The target is a No apical meristem-associated C-terminal domain-containing protein from Populus.

Target sequence: MEAPSELVGGQAVQPSAAETKKAKRRQKMEDTQKQFKKLKADYAKLVKSEASSSEILDRLKNDLEKAREAKRLQEQNVEQQKLMINTLQQLLPFEMTDEG

Starting minibinder: SKRELRRELREALRRLKRANDQNEENFDEKAEQWIQGRIERLRALLRGEKGKDDDDDPPPPEPEALQRVIESNQENFQEAQQAFIQALKAYRQ

In silico complex, binder last:
């Protein structure tokens, strides 16, 4: 007997349009990275004995590592900005929560 | 008027939220474009185009280009934050 399903009935939360859009971007980027890694491996097989080709592969590897670091830093910045927005939102006068 | 100042403050908050969302989307788009360019260069090498352009080819975009996007995004957010603080000060007066 498999484990009971998650409590999704009346507590089901549909992903928002923003969450779905973000998930699509994430999937697209993951697919693109897999394609790049496969092509890099194919290239390495073809040119294994060439010194100049080894330099190109090292450069591409270094570039990919730097792009991954940039992505990590960007994710940290987005999270910090979300925390800042929450803090600033708490500074709103209470009379603004219901009026507009 | 107080009503107009409340409207401006709400708009400043929406601007902050938009800046955060736009910063995330903008980086994802630039990163995708960057890696696709690397893929196309690698495909050209696999098609046997190595050595045609020597070392004179324009360098591919650097990962530092992505870091500059991060810095520009932070500046954009800071501007929206300053606009919110100014709107809050105006409302409190």
């Amino acid at each position: 007997m498999e484990a009971p399903s998650e409590l999704v009935g009346g507590q089901a939360v549909q992903p928002s349009a923003a969450e779905t859009k973000k998930a699509k971007r994430r999937q697209k980027m993951e697919d693109t990275q897999k394609q790049f890694k496969k092509l890099k491996a194919d290239y390495a097989k073809l040119v294994k004995s060439e010194a100049s080709s080894s330099e190109i592969l090292d450069r591409l590897k270094n570039d990919l590592e730097k792009a991954r670091e940039a992505k990590r830093l960007q994710e940290q910045n987005v999270e910090q900005q979300k925390l800042m927005i929450n803090t600033l939102q708490q500074l709103l006068p209470f009379e603004m929560t219901d009026e507009g | 008027s107080k009503r107009e100042l409340r409207r401006e403050l709400r708009e400043a908050l929406r601007r902050l939220k938009r800046a955060n969302d736009q910063n995330e989307e903008n980086f994802d788009e630039k990163a995708e474009q960057w890696i696709q360019g690397r893929i196309e260069r690698l495909r050209a090498l696999l098609r046997g185009e190595k050595g045609k352009d020597d070392d004179d080819d324009p360098p591919p975009p650097e990962p530092e280009a992505l870091q500059r996007v991060i810095e520009s995004n932070q500046e954009n957010f800071q501007e929206a934050q300053q606009a919110f603080i100014q709107a809050l000060k105006a409302y409190r007066q």

All structures and binding outcomes here are computed predictions, not measurements.

Problem: The binder's Phe77, in its second helix, rests against target Gln81, Met84 and Ile85. Assume we put leucine in its place. Is binding predicted to drop?

Solution: Yes, steeply, so we keep the starting design. No reliable bound structure emerges. Perhaps leucine covers this largely nonpolar patch less well than a broad ring.

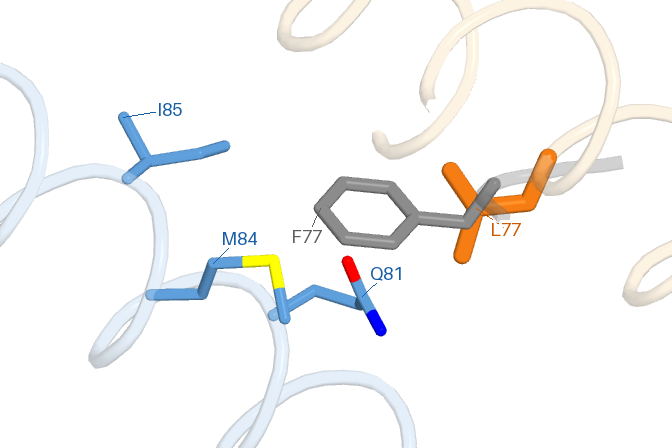
Leucine (orange) in place of binder Phe77 (gray), with target Gln81, Met84 and Ile85 (blue). Only one of the repeated predictions is pictured each time, with dashes for its possible hydrogen bonds; some don't hold up in repeat predictions, and the text doesn't count them.

Problem: In the same helix, Leu66 touches target Ala67 and Ala70. With methionine in its place, does the binder hold on more or less avidly?

Solution: Less avidly, the prediction says. Methionine keeps only the Ala70 contact; branched leucine may fit the shallow alanine surface better.

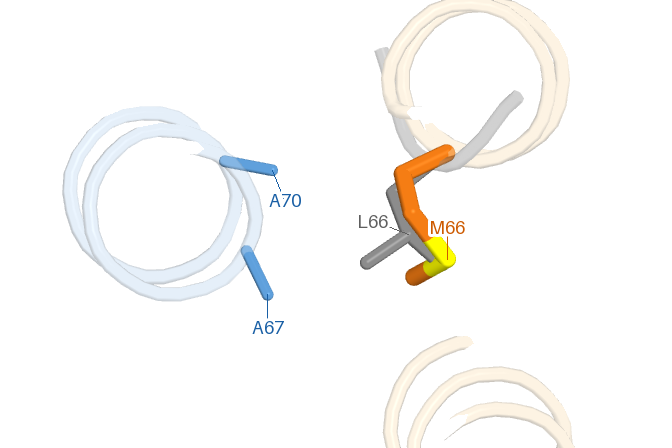
Methionine in place of Leu66, with target Ala67 and Ala70.

Problem: Arg38, in the binder's first helix, lies against target Leu60 and forms a salt bridge with Asp63. Could you tell me whether tyrosine in its place loses or gains affinity?

Solution: Neither, as modelled, so arginine stays. Tyrosine touches both residues and hydrogen-bonds to Asp63, which may offset the lost bridge.

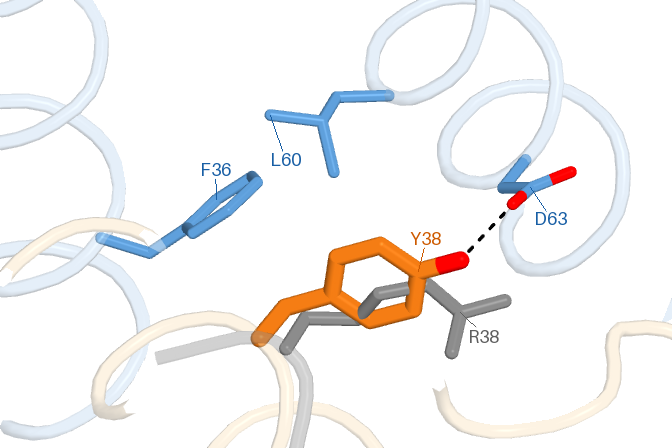
Tyrosine in place of Arg38, with target Phe36, Leu60 and Asp63.

Problem: Binder Leu9 touches target Leu92 and Met96; binder Phe84, target Leu88 and Leu92; binder Tyr91, target Pro93, Glu95 and Met96. Does putting arginine in place of Leu9, histidine in place of Phe84 and tryptophan in place of Tyr91 sacrifice binding strength?

Solution: Yes, predicted strength falls sharply, and no dependable complex appears. Polar groups probably suit this greasy stretch poorly, though we cannot blame any one mutation.

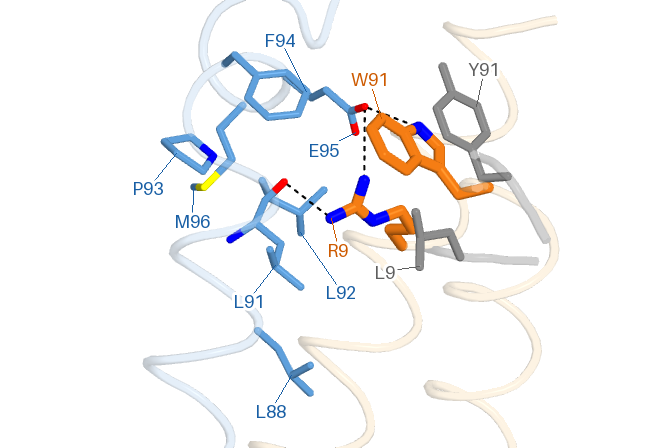
Arginine in place of Leu9 and tryptophan in place of Tyr91, with target Leu92, Pro93, Glu95 and Met96.

Problem: Pro63, in the binder's second helix, only grazes target Asp63 and Lys66. Suppose alanine takes its place. Is binding predicted to drop?

Solution: Yes, greatly, and the binder's placement becomes uncertain. Such faint contacts do not explain the loss.

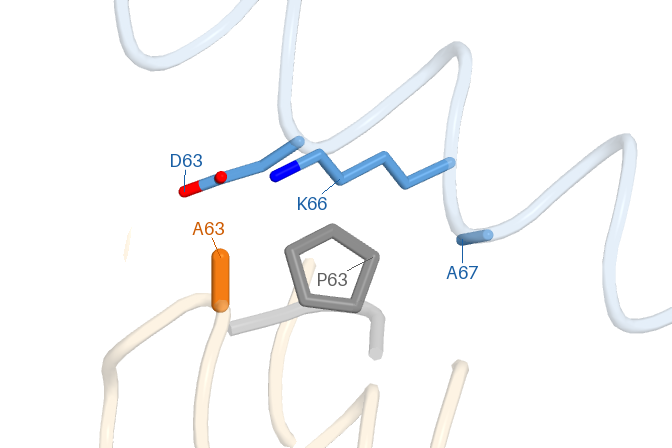
Alanine in place of Pro63, with target Asp63, Lys66 and Ala67.

Problem: Glu25, in the binder's first helix, forms a salt bridge with target Lys21. With tryptophan in its place, is binding more or less avid?

Solution: Apparently neither; predicted binding looks unchanged. The ring leans on target Arg25, perhaps compensating for the bridge. Glutamate stays.

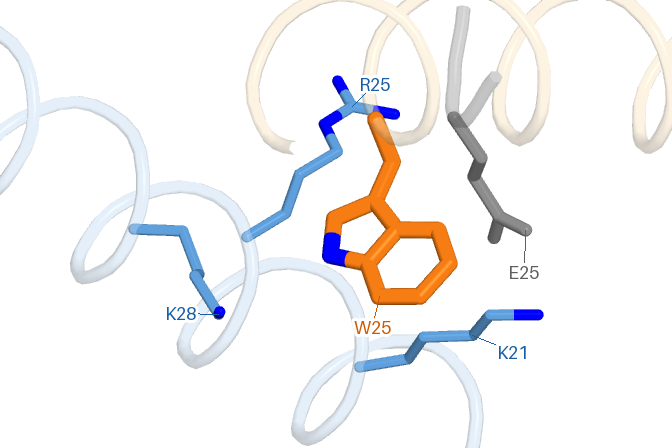
Tryptophan in place of Glu25, with target Lys21, Arg25 and Lys28.

Problem: Binder Leu9 touches target Leu92 and Met96; binder Asn20, target Ile85; binder Leu42, target Leu39, Lys40 and Tyr43. Can anyone say whether isoleucine in place of Leu9, proline in place of Asn20 and methionine in place of Leu42 together lose or gain affinity?

Solution: They lose much predicted affinity, leaving no trustworthy complex. Proline may disrupt the first helix, but this mutant does not isolate it.

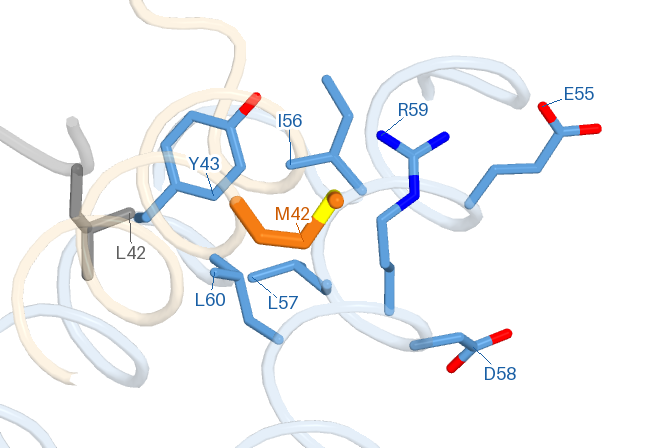
Methionine in place of Leu42, overlaid on the earlier design's pose, with target Tyr43, Ile56, Arg59 and Leu60.

Problem: Ala31, in the binder's first helix, scarcely reaches target Met29. Does leucine in its place sacrifice binding strength?

Solution: No, predicted strength improves, and this becomes the best design so far. Leucine meets target Lys71, while binder Glu32 gains a salt bridge to target Lys28. The larger side chain probably fills space that alanine leaves empty. We carry Leu31 forward and read contacts from this new complex.

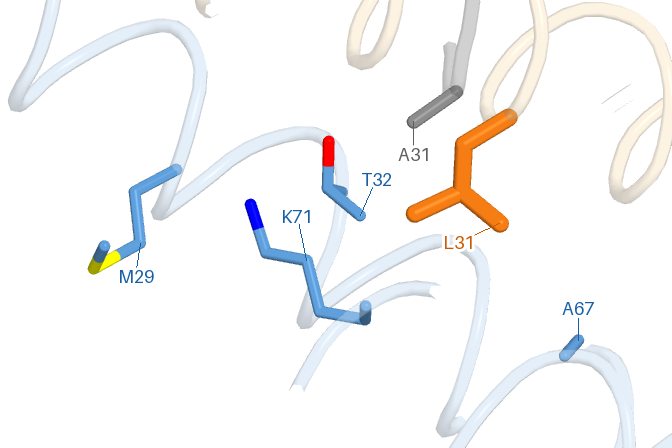
Leucine in place of Ala31, with target Met29, Thr32, Ala67 and Lys71.

Problem: Binder Asn20 hydrogen-bonds to target Gln81 and the Val78 backbone, and touches Ile85. Binder Asp21 has no steady partner, while binder Phe27 covers target Ala70, Lys71 and Gln74. Assume tyrosine in place of Asn20, asparagine in place of Asp21 and isoleucine in place of Phe27. Is binding predicted to drop?

Solution: Yes, by a wide margin. Tyrosine spreads over target Val78, Gln81, Lys82 and Ile85 without those hydrogen bonds, asparagine stays unengaged, and isoleucine keeps only Gln74. Losing the Phe27 ring may matter, but the effects are entangled.

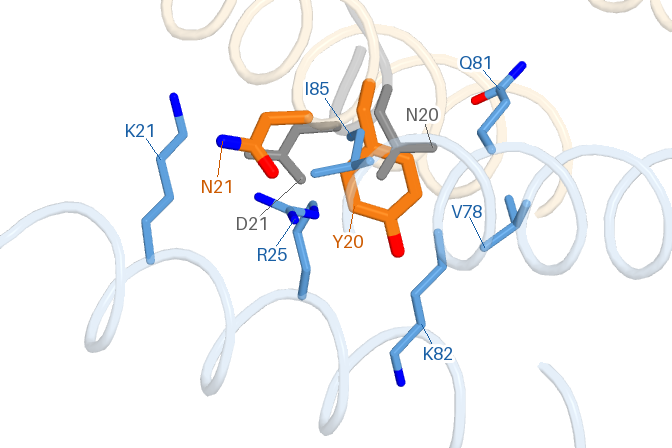
Tyrosine in place of Asn20 and asparagine in place of Asp21, with target Val78, Gln81, Lys82 and Ile85.

Problem: Binder Leu42 now sits against target Leu60. With tyrosine in its place, does the binder bind more or less avidly?

Solution: Neither, by prediction, so leucine stays. Tyrosine keeps Leu60 and hydrogen-bonds to target Asp63 and the Arg59 backbone. However, binder Trp34 loses target Ala67 and binder Ile39 loses target Leu39, possibly cancelling the gain.

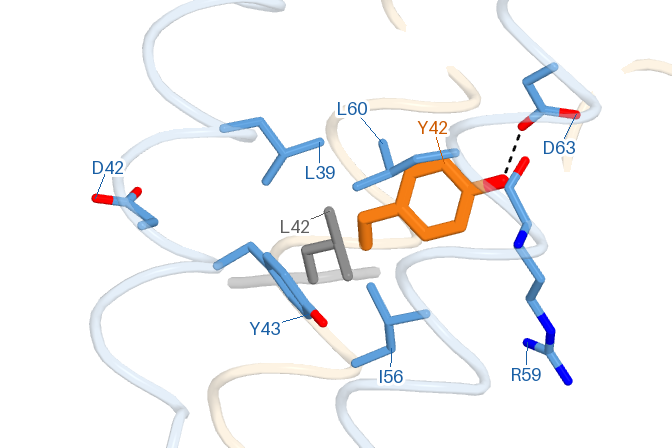
Tyrosine in place of Leu42, with target Arg59, Leu60 and Asp63.

Problem: Binder Arg38 still pairs with target Asp63. Would you kindly tell me whether glutamine in its place loses or gains affinity against the best design so far?

Solution: Neither gain nor loss is predicted, and arginine stays. Glutamine touches target Phe36 instead, suggesting again that this salt bridge is dispensable.

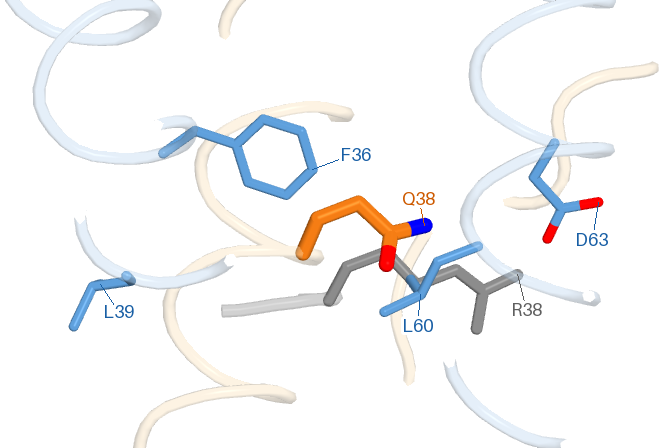
Glutamine in place of Arg38, with target Phe36, Leu39, Leu60 and Asp63.

Problem: Along the binder's first helix, Arg10 touches target Met96, Leu13 touches target Gln89, and Ile39 touches target Gln35 and Leu39. Do leucine in place of Arg10, tryptophan in place of Leu13 and lysine in place of Ile39 sacrifice binding strength?

Solution: No, modelled strength is preserved, though none is kept. Leucine retains Met96, tryptophan spans target Ile85, Leu88, Gln89, Leu92 and Met96, and lysine finds no lasting partner. Gains and losses may balance.

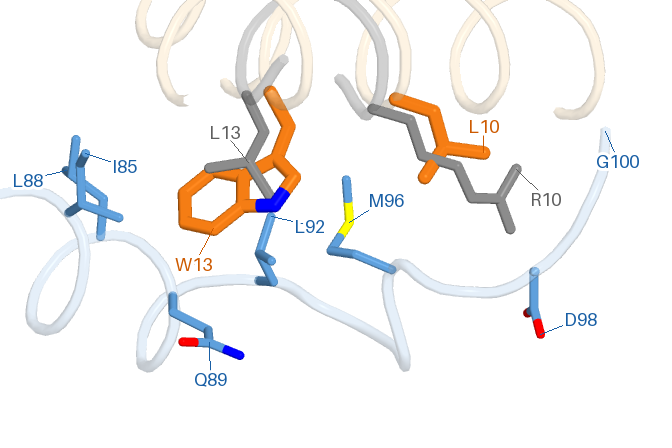
Tryptophan in place of Leu13 and leucine in place of Arg10, with target Ile85, Leu88, Gln89, Leu92 and Met96.

Problem: Glu29, in the same helix, makes no consistent target contact. Assume tyrosine in its place. Is binding predicted to drop?

Solution: No, it is predicted to stay level, and glutamate remains. Tyrosine is equally unengaged, so this position probably contributes little.

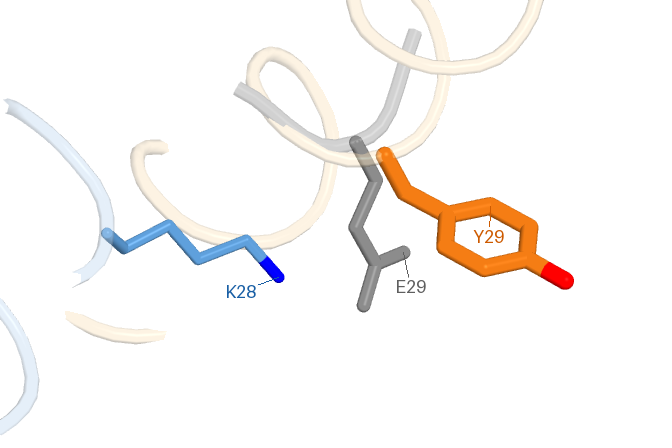
Tyrosine in place of Glu29, with target Lys28.

Problem: Return to binder Phe77, against target Gln81, Met84 and Ile85. With serine in its place, is binding more or less avid?

Solution: Less avid, as computed. Serine hydrogen-bonds to target Gln81 but gives up the packing, and binder Asn20 loses its hydrogen bonds. As with leucine, a smaller side chain seems unable to replace the ring.

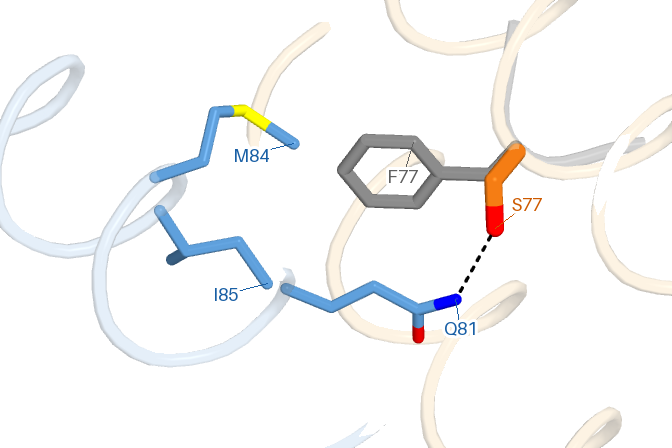
Serine in place of Phe77, with target Gln81, Met84 and Ile85.

Problem: Binder Ile35 touches target Phe36, binder Leu45 brushes target Ile56, and binder Arg92 hydrogen-bonds to the target's Leu91 backbone. Please tell me, do glutamine in place of both Ile35 and Leu45 and tyrosine in place of Arg92 lose or gain affinity?

Solution: Predicted affinity holds about steady, and none is adopted. Binder Gln35 shifts to target Thr32, Gln45 remains marginal, and tyrosine keeps the backbone bond while adding target Pro93. These look like even trades.

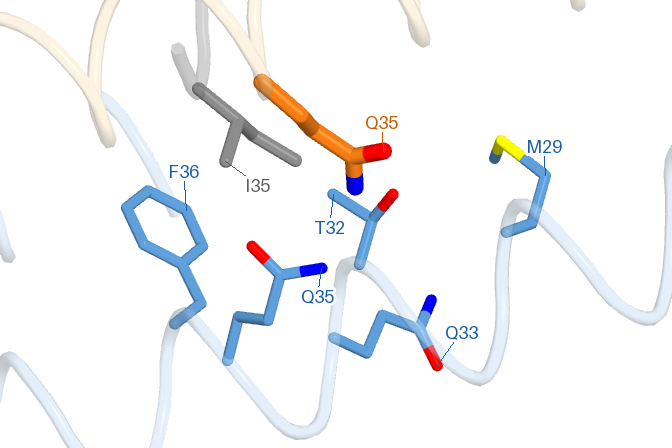
Glutamine in place of Ile35, with target Thr32, Gln35 and Phe36.

Problem: Binder Asn20 contacts target Val78, Gln81 and Ile85, binder Asp28 forms a salt bridge with target Lys71, and binder Pro63 now rests on target Lys66. Do valine in place of Asn20, leucine in place of Asp28 and alanine in place of Pro63 sacrifice binding strength?

Solution: No, predicted strength improves greatly, and all three enter the best design so far. On the target, valine meets Lys82, leucine lies along Arg25, Lys28 and Met29, and alanine touches Asp63, Lys66 and Ala67, with a backbone hydrogen bond to Asp63.

Leucine may exploit the nonpolar stems of arginine and lysine, and alanine has a backbone NH that proline lacks. Yet that alanine alone fares very poorly in the starting design, so context appears to matter, and no single mutation earns the credit.

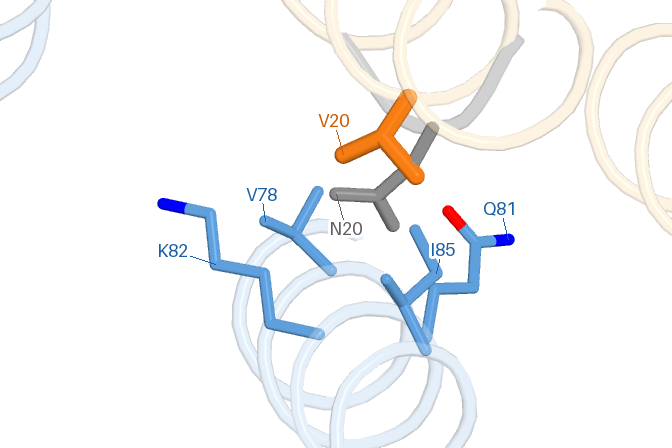
Valine in place of Asn20, with target Val78, Gln81, Lys82 and Ile85.

Problem: Glu24, in the binder's first helix, touches target Val78 and forms salt bridges with Arg25 and Lys82. With tryptophan in its place, is binding more or less avid?

Solution: Less avid, according to the prediction. Tryptophan reaches target Arg25, Met29, Gln74, Glu75 and Val78, but the bridges vanish and binder Val20 leaves target Lys82. Matching charges seems worth more here than broad contact.

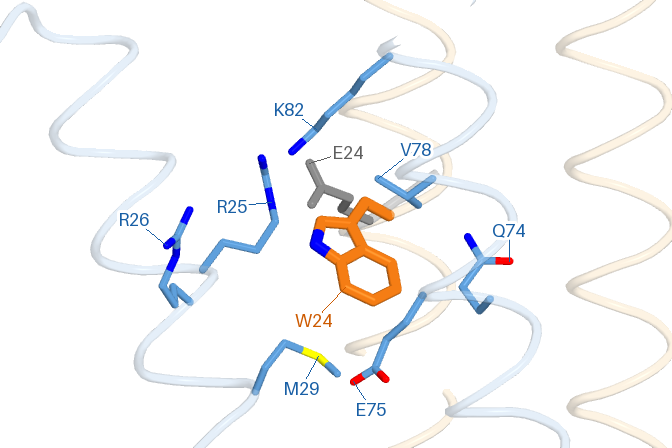
Tryptophan in place of Glu24, with target Arg25, Met29, Val78 and Lys82.

Problem: Binder Leu28 lies along target Arg25, Lys28 and Met29. I'd be grateful for your guess: does glutamate in its place lose or gain affinity?

Solution: It loses predicted affinity. Despite the positive charges nearby, glutamate merely skims target Lys28, suggesting that nonpolar packing is what serves this position.

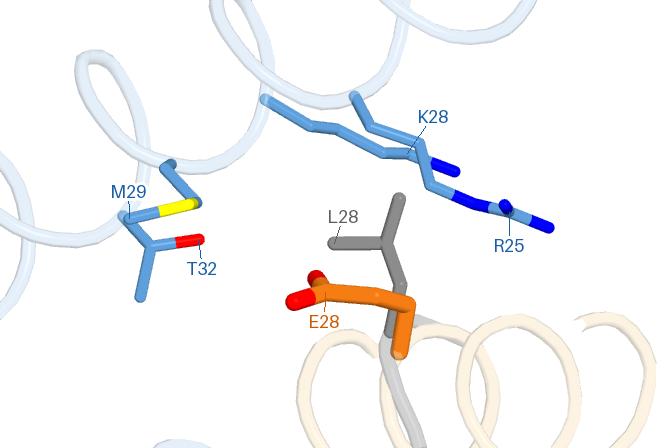
Glutamate in place of Leu28, with target Arg25, Lys28, Met29 and Thr32.

The best design overall carries valine in place of Asn20, leucine in place of both Asp28 and Ala31, and alanine in place of Pro63. It is predicted to bind far better than the start, through a confidently modelled interface.

Final sequence: SKRELRRELREALRRLKRAVDQNEENFLEKLEQWIQGRIERLRALLRGEKGKDDDDDPPPPEAEALQRVIESNQENFQEAQQAFIQALKAYRQ

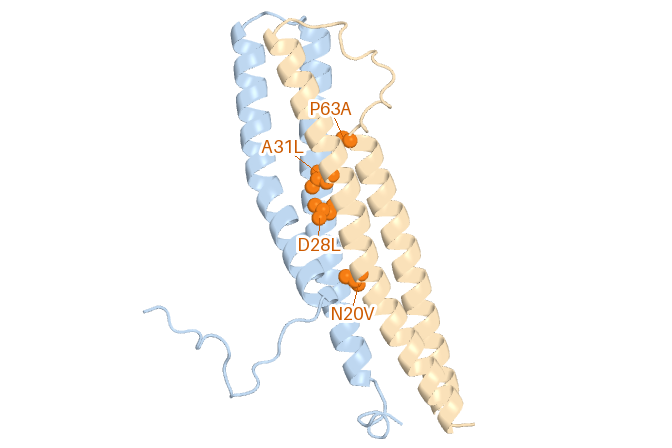
The final complex, with the target pale blue, the binder pale orange and side chains differing from the start as orange spheres.

What, then, does this target want? The predictions favor nonpolar side chains along its helices: binder Leu28 against target Arg25, Lys28 and Met29; binder Leu31, which ends up on target Thr32 and Phe36; binder Leu66 on target Ala67 and Ala70; and the binder's Phe77 ring on target Met84 and Ile85. They also favor an acidic residue at binder position 24, between target Arg25 and Lys82.

Binder Val20 and Ala63 are favored only in combination with the two new leucines, and the case for keeping binder Leu9, Phe27, Phe84 and Tyr91 likewise rests on grouped mutations. Binder positions 25, 29, 38 and 42 tolerate the single mutations tried.

The predictions argue against shrinking Phe77, methionine at position 66, tryptophan at 24, glutamate at 28 and, less certainly, proline within the first helix or polar groups facing target Leu88 and Leu92.